# Reshaping a minibinder against a lytic polysaccharide monooxygenase

A phenylalanine sits just past the end of a short strand in the target, a lytic polysaccharide monooxygenase from Polyporaceae fungi. A 67-residue minibinder is modelled with its third strand alongside that strand and its first strand against neighbouring loops. All structures and binding effects here, however plausible, are computed predictions and not measurements.

Target sequence: MVLVASLTFAAFAFGLCSHGASVTEKAHLVTRASEFTPEPVNGTTLVPGSTFPFSYQPSDSCHGCFSPISVYLSTSPPTAVDITSSGELANGTFVAFLGDFDIPNCGFPLPGGNPPPPPSELLTPTLAIADGTTLYFSVVETFLQCPPIGQTEFGLYTITVTYA

Starting binder: LRVKRYNVNGNEIRFVLESDDGEIVRIAVDLEGYDVEDAEDMAELISIAIAAGEIVLEERRRRRRRQ

Computed backbone of the complex, before any changes:
């Protein structure tokens, strides 16, 4: 399947034309796909009391069809020593906990259904910090059943955001 | 562009695509009417994602040449 660069139309398939079969199929394909960006991006302003977009792309996981994640704001960047054995940041290392989620990660339906996707937005809490403060938005991802012995491993993803 | 990885997220399948020079393009494809366990459907979804990704990549490269 090939799509011409000038897409918003019935390409060279002539708009309309000719029964529209080719046009309809190409138009259908164009409207079905879009670019997405993981969110929030570095430098996003978080406004207390308002939501911000959230879209996390899971890493390759060890043999599991979903990845548990936990999501935080902190005033210092977390490091691996801050992650507890349960996949959480240690108390005192973050200023806000934004939620736990399961990220589907294998492209197949699970028996009994896939977990629901995470919310597309998260709420910025009101914090006792100054406007313009840089915060660190972090996701701890848990990898279950990793070779060779089925051990649990963690990933840490961190970006900077600005508290409005 | 080749598929580096993908996952199903709600009513869409999200592909991470990579070019020969390592540039990443992320494409979400609506799953309505498709079954990801069906090999022909999955091949079509991948083809859709690659076609969309090449358009995105060409547009990015065009913008960089104009700057």
């Amino acid at each position: 399947m090939v799509l011409v660069a000038s897409l918003t139309f019935a390409a060279f398939a002539f708009g309309l034309c000719s029964h529209g079969a080719s046009v309809t199929e190409k138009a259908h394909l164009v409207t079905r796909a879009s670019e997405f960006t993981p969110e929030p991006v570095n430098g996003t302003t978080l406004v207390p009391g308002s939501t911000f977009p959230f879209s996390y792309q899971p890493s390759d996981s060890c043999h599991g069809c979903f990845s548990p994640i936990s999501v935080y704001l902190s005033t210092s960047p977390p490091t691996a020593v801050d992650i507890t054995s349960s996949g959480e940041l240690a108390n005192g290392t973050f200023v806000a906990f934004l939620g736990d989620f399961d990220i589907p990660n294998c492209g197949f339906p699970l028996p009994g259904g896939n977990p629901p996707p995470p919310p597309s937005e998260l709420l910025t809490p009101t914090l006792a910090i100054a406007d313009g403060t840089t915060l660190y938005f972090s996701v701890v991802e848990t990898f279950l059943q990793c070779p060779p012995i089925g051990q649990t491993e963690f990933g840490l993803y961190t970006i900077t955001v600005t508290y409005a | 562009l080749r598929v580096k990885r993908y996952n199903v997220n709600g009513n869409e399948i999200r592909f991470v695509l990579e070019s020969d020079d390592g540039e990443i393009v992320r494409i979400a494809v609506d799953l309505e009417g498709y079954d990801v366990e069906d090999a022909e459907d999955m091949a079509e979804l991948i083809s859709i994602a690659i076609a969309a990704g090449e358009i995105v990549l060409e547009e990015r490269r065009r913008r960089r040449r104009r700057q």

Each variant changes binder residues and is compared with the baseline, the best design so far.

## 1. Asn7Phe + Ala39Pro

Asn7, in the first strand, hydrogen-bonds to the target's Gln57 and Pro104 backbone and rests on its Pro58. Ala39, in the helix, has no steady partner. The pair is predicted to diminish binding sharply, leaving no reliable pose, and is dropped. Proline may disrupt the helix, but this variant cannot separate the two changes.

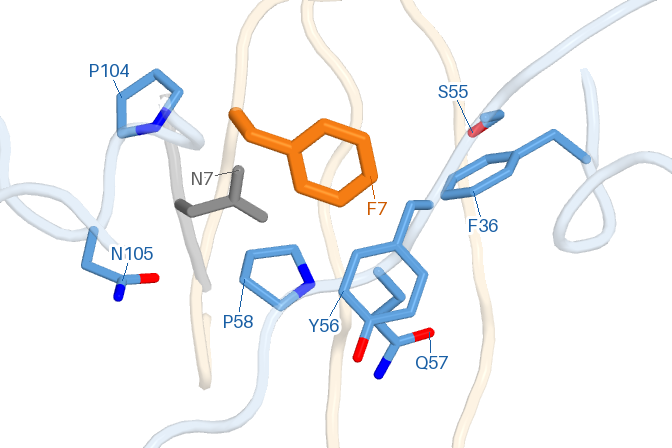
Asn7Phe, with the old side chain gray, the new one orange, and target residues including Phe36, Gln57, Pro58 and Pro104 blue. Dashes in these pictures mark polar contacts in a single prediction; some don't hold up in repeat predictions, and the text doesn't count them.

## 2. Val29Asp + Ala52Val

Val29, in the third strand, lies against target Arg32, while helical Ala52 grazes target Ala33. Predicted binding diminishes, so the baseline stands. The binder's placement becomes uncertain. Although aspartate could attract arginine, it is a poor strand former, and a branched valine may also suit the helix less than alanine does.

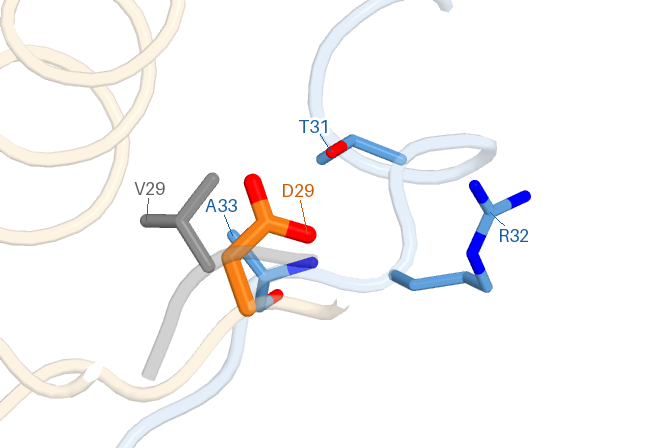
Val29Asp beside target Thr31, Arg32 and Ala33.

## 3. Ile27Val

Ile27, also in the third strand, covers target Ser34 and Glu35. Shortening it is predicted to diminish binding, and isoleucine stays. No dependable pose emerges. Both residues favor strands, so the missing methyl group probably matters for packing, against the target or within the binder.

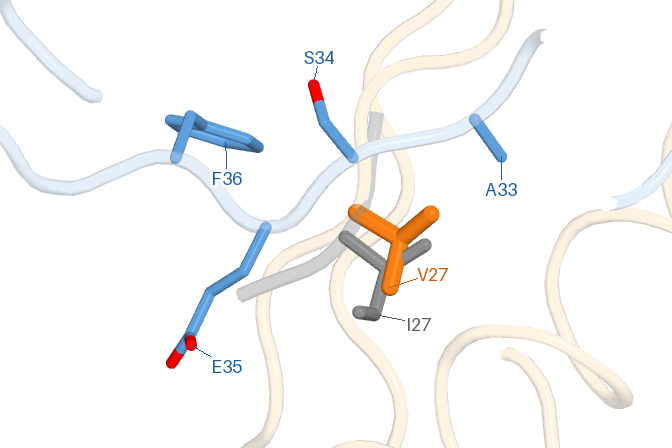
Ile27Val with target Ala33, Ser34, Glu35 and Phe36.

## 4. Ala28Gly

Ala28 joins the third strand to target Ser34 through a backbone hydrogen bond. Glycine is predicted to diminish binding greatly and is rejected. The complex is no longer well defined. Glycine can make the same bond, but its flexibility likely makes the extended strand harder to hold.

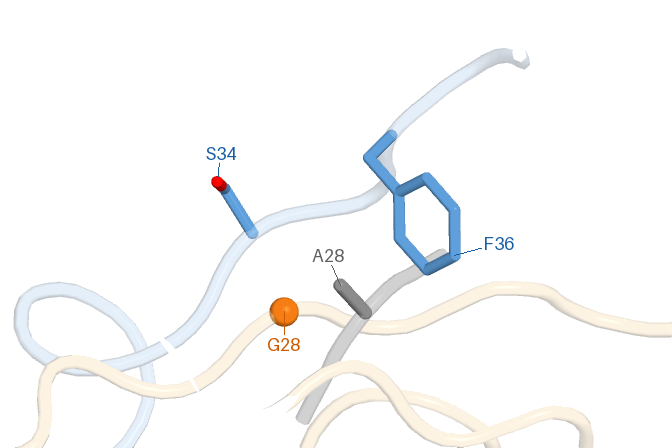
Ala28Gly near target Ser34 and Phe36.

## 5. Arg26Ser + Leu31Lys

Arg26, in the third strand, pairs its backbone with target Phe36 and leans on that residue and Pro38. Leu31, in the following loop, only brushes target Arg32. Together the changes are predicted to diminish binding severely, and neither is kept. No clear pose remains; lost cover over Phe36 is a possible cause, though the new lysine may contribute.

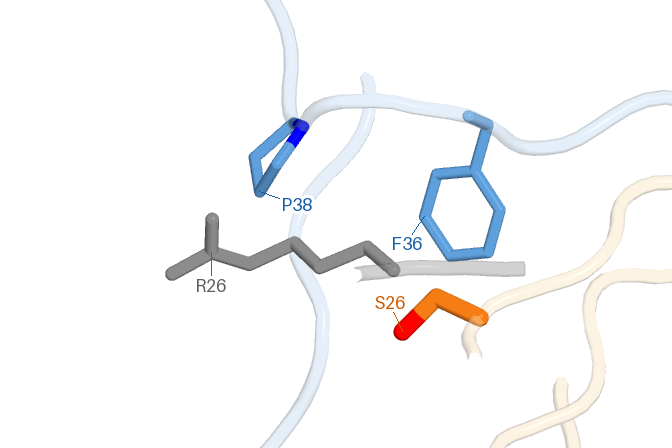
Arg26Ser with target Phe36 and Pro38.

## 6. Asn9Met + Glu37Ile

Asn9, in the first strand, scarcely reaches target Pro117 and Pro118, and loop residue Glu37 rests on target Pro109. This variant is predicted to boost binding and becomes the baseline. Met9 lies against target Ile103, Pro104 and Pro117, while Ile37 keeps the Pro109 contact. Nonpolar side chains plausibly suit these proline-rich loops better, although neither change can be credited alone.

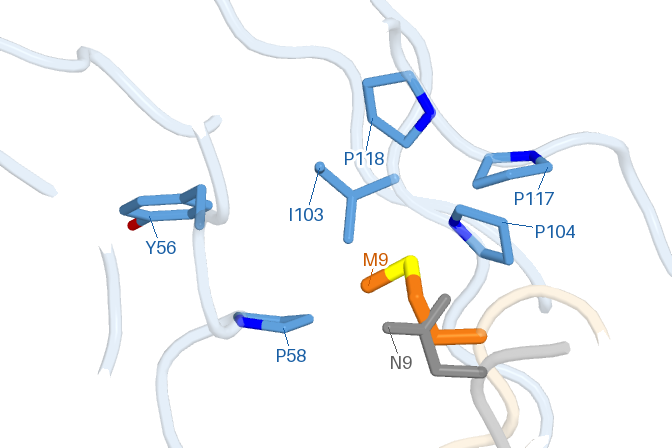
Asn9Met among target residues including Ile103, Pro104, Pro117 and Pro118.

## 7. Arg5Ser + Arg66Leu

Arg5, in the first strand, hydrogen-bonds to the backbone of target Pro58. Arg66, near the helix's end, makes no lasting contact. A boost in binding is predicted, and both changes carry forward. Ser5 keeps the bond and sits against target Pro58 and Asp60. Binder Lys4 gains a salt bridge to Asp60 and a backbone hydrogen bond to target Ser61. The smaller serine may let the strand approach more closely, but its effect is not isolated.

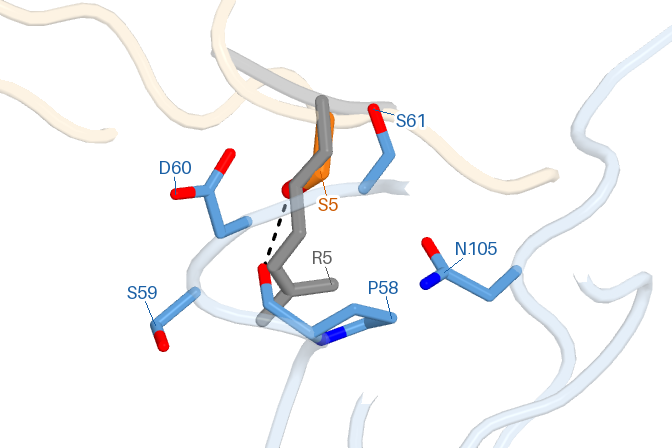
Arg5Ser near target Pro58, Asp60 and Ser61, with the old binder laid onto the new pose.

## 8. Asn7Phe

Asn7 still hydrogen-bonds to the target's Gln57 and Pro104 backbone, and touches Pro58 and Pro104. Phenylalanine alone is predicted to boost binding and joins the baseline.

The ring nestles among target Phe36, Tyr56, Gln57, Pro58, Ile103 and Asn105. Binder Val8 gains a backbone bond to target Pro104 and binder Tyr6 meets target Cys106, while Lys4 loses its new contacts. Filling this partly hydrophobic hollow apparently outweighs the lost polar bonds. That points to Ala39Pro as the trouble in variant 1, though the baseline has also changed since then.

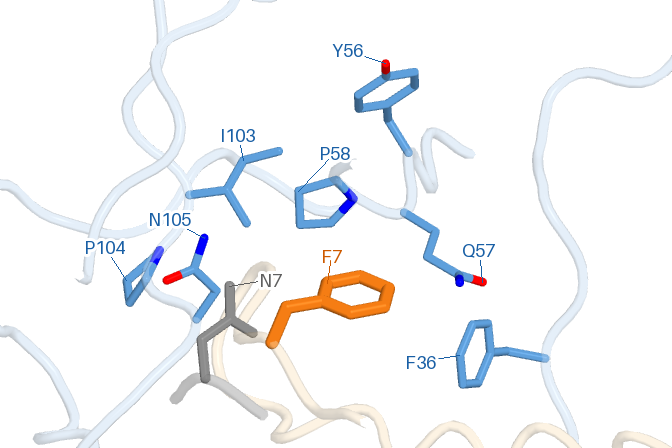
Asn7Phe among target residues including Phe36, Tyr56, Pro58 and Ile103.

## 9. Val8Met + Arg26Leu

Val8, in the first strand, shares a backbone bond with target Pro104 and touches that proline, Pro109 and Pro117. Arg26 holds target Phe36 and by now also hydrogen-bonds to target Gln57. Binding is predicted to diminish steeply, so the baseline is unchanged. The binder finds no settled position. Methionine gives up valine's strand-favoring branch, and leucine's side chain cannot bond to Gln57; either could be responsible.

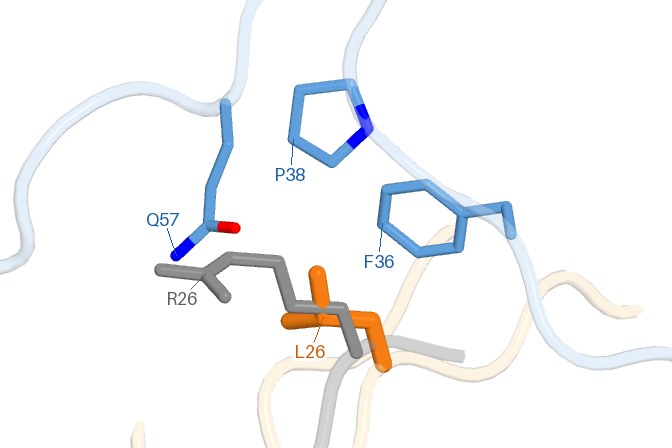
Arg26Leu with target Phe36, Pro38 and Gln57.

## 10. Leu31Ile

Loop residue Leu31 now rests on target Pro111. Isoleucine is predicted to leave binding about the same and is not adopted. It keeps the Pro111 contact, while binder Val29 and Asp30 lose some contacts with target Arg32. The proline seems to accept either hydrophobic shape.

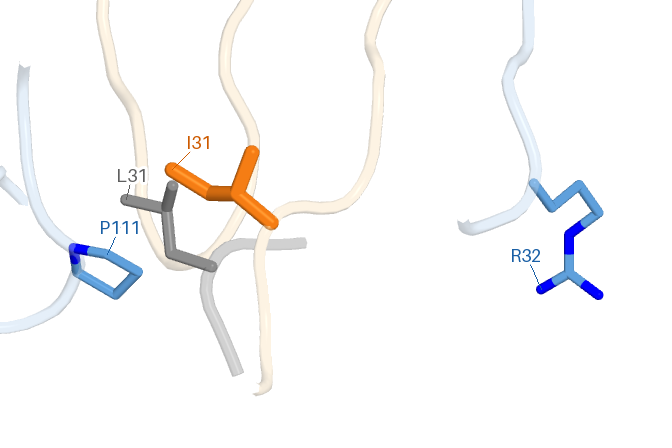
Leu31Ile near target Arg32 and Pro111.

## 11. Ala51Tyr

Ala51, in the helix, makes only glancing contact with target Val30. Predicted binding is essentially unchanged, and alanine stays. Tyr51 settles on Val30, and contacts appear with target Leu29, Asn105 and Leu110. However, binder Met9, Ala52 and Val56 lose their hold on target Tyr56, Val30 and Glu35, respectively. The gains and losses may cancel.

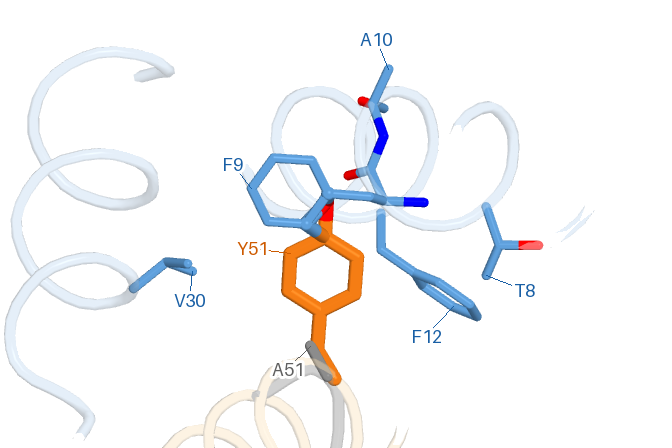
Ala51Tyr near target Phe9, Phe12 and Val30, with the old binder laid onto the new pose.

## 12. Ala28Lys

Ala28 retains its backbone bond to target Ser34 and now touches target Phe36. Lysine is predicted to boost binding, giving a new baseline. It keeps both interactions, while binder Met9 and Asp30 lose packing against target Tyr56 and Arg32, so the contacts do not explain the gain. One inference that also fits the glycine result is that a longer side chain supports the strand and shields Phe36 better.

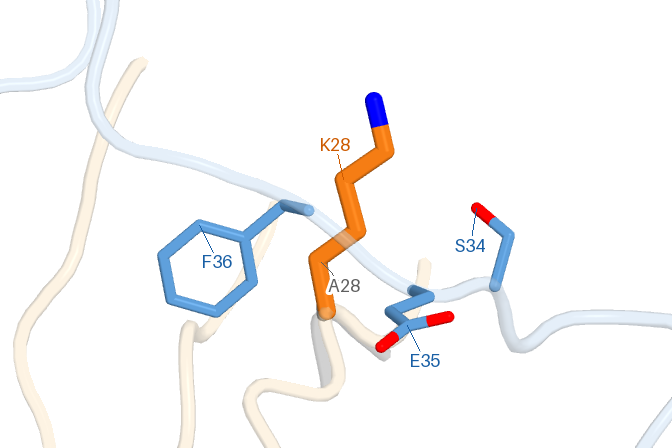
Ala28Lys beside target Ser34, Glu35 and Phe36.

## 13. Arg26Met + Glu32Gly

Arg26 engages target Phe36 and Gln57, and the backbone of loop residue Glu32 hydrogen-bonds to target Arg32. These changes are predicted to diminish binding greatly and are discarded. There is no trustworthy pose to inspect. Methionine is long but lacks arginine's hydrogen-bond donors, and glycine may loosen the loop.

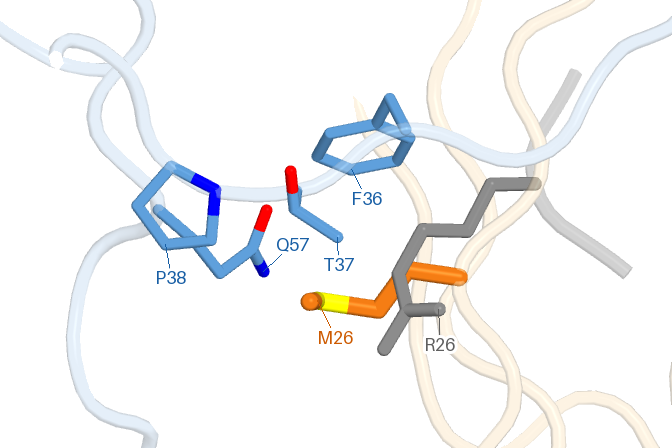
Arg26Met with target Phe36, Thr37, Pro38 and Gln57.

## 14. Phe7Asn + Glu54Arg

Phe7 occupies the hollow bordered by target Phe36, Tyr56 and Ile103, while helical Glu54 has no regular partner. The variant is predicted to diminish binding and is set aside. The pose shifts: Asn7 recovers its original hydrogen bonds, but binder Val8 lets go of target Pro104, and binder Tyr6 moves from target Cys106 to Gly107. This largely reverses variant 8, suggesting that the lost ring is the cause, although Glu54Arg may contribute.

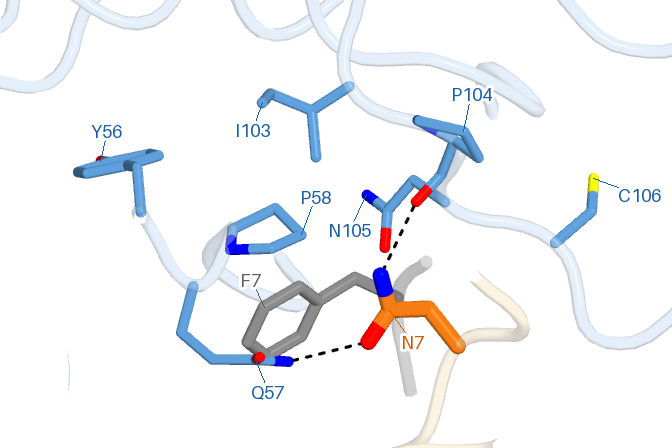
Phe7Asn among target residues including Tyr56, Gln57, Ile103 and Pro104.

## 15. Arg26Met + Ile48Lys

Arg26 again starts against target Phe36 and Gln57. Ile48, in the helix, lies on target Leu29 and Arg32. Predicted binding diminishes sharply, with no convincing placement, and the baseline holds. Besides the likely loss of the Gln57 bond, lysine would put a positive charge beside a leucine and an arginine, both probably poor neighbours for it.

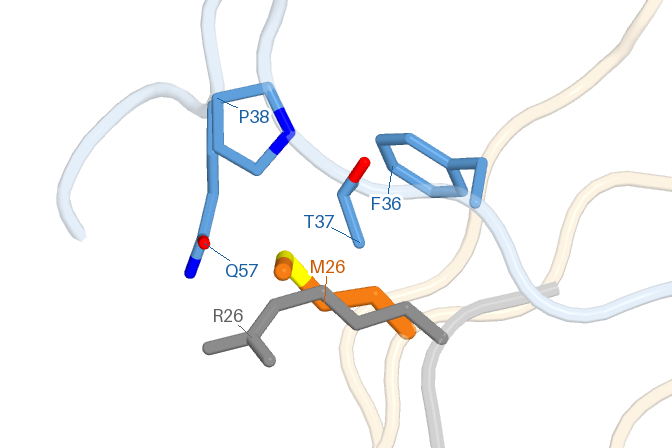
Arg26Met near target Phe36, Pro38 and Gln57.

## 16. Asp35Phe + Asp38Glu

Both aspartates sit in the loop before the helix, where Asp35 skims target Leu110 and Pro111 and Asp38 skims target Phe108. Replacing them is predicted to diminish binding heavily, so both stay. The pose becomes unreliable, which such faint contacts do not explain. Aspartates often stabilize turns and helix starts, so the cost may lie in the binder's own shape.

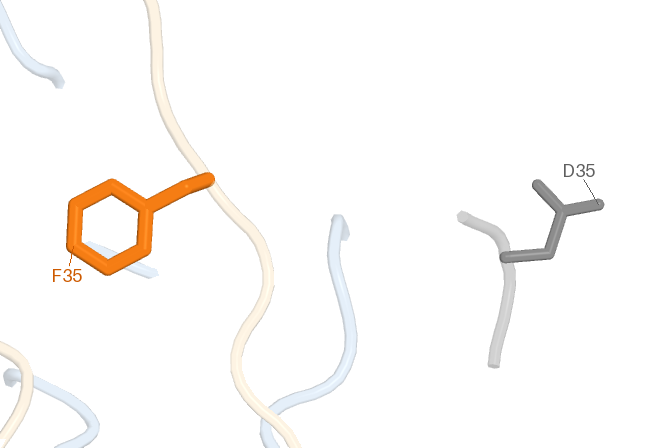
Asp35Phe, with the variant laid onto the earlier design's pose and no target residue close enough to draw.

## 17. Arg60Phe

Arg60 reaches from the helix to form a salt bridge with target Glu35. This single change is predicted to diminish binding drastically and is not retained. No firm pose results. Phenylalanine cannot balance the glutamate's charge, making the lost salt bridge the likeliest reason.

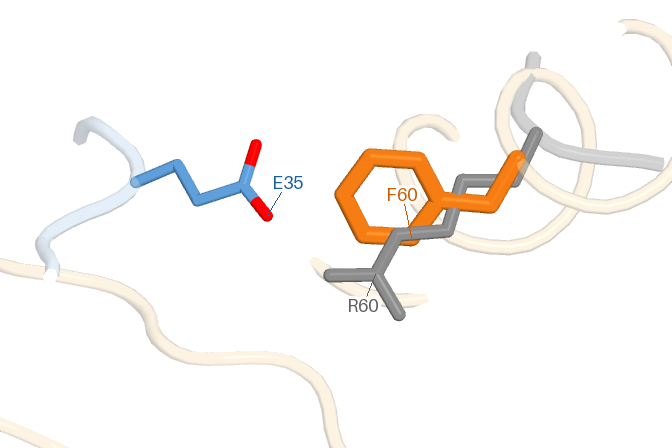
Arg60Phe and target Glu35, with the variant laid onto the earlier design's pose.

## The final design

The best design is variant 12, carrying Arg5Ser + Asn7Phe + Asn9Met + Ala28Lys + Glu37Ile + Arg66Leu. Together these changes are predicted to boost binding greatly over the start, and the interface is modelled with confidence.

Final binder: LRVKSYFVMGNEIRFVLESDDGEIVRIKVDLEGYDVIDAEDMAELISIAIAAGEIVLEERRRRRRLQ

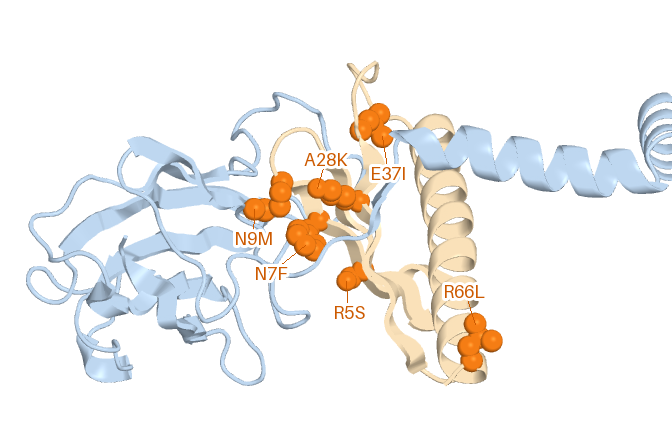
The whole final complex, with the target pale blue, the binder pale orange, and side chains that differ from the start as orange spheres.

## What this target wants

The predictions favor a firm third strand, with binder positions 26, 28 and 30 pairing backbone to backbone with target Phe36, Ser34 and Arg32. Isoleucine is preferred to valine at 27, and lysine to alanine at 28. Arginine is the safest choice at 26, where it touches Phe36 and bonds to target Gln57. Every variant replacing it fares far worse, though each also carries a second change.

Against the target's loops, the predictions favor nonpolar side chains, most clearly an aromatic ring at binder position 7. Beside it, Val8 pairs with target Pro104. Met9, which ends up against target Phe54, Ser55 and Pro118, and Ile37, against target Pro109 and Pro111, are supported only as a pair. On the helix, the favored design offers a positive Arg60 to target Glu35 and a hydrophobic Ile48 to target Leu29 and Arg32.

Isoleucine at 31 and tyrosine at 51 bring no predicted benefit. The predictions argue against glycine at 28 and against trading the charge at 60 for a ring. More tentatively, they discourage proline in the helix, charged residues at 29 or 48, and replacing the binder's loop aspartates at 35 and 38.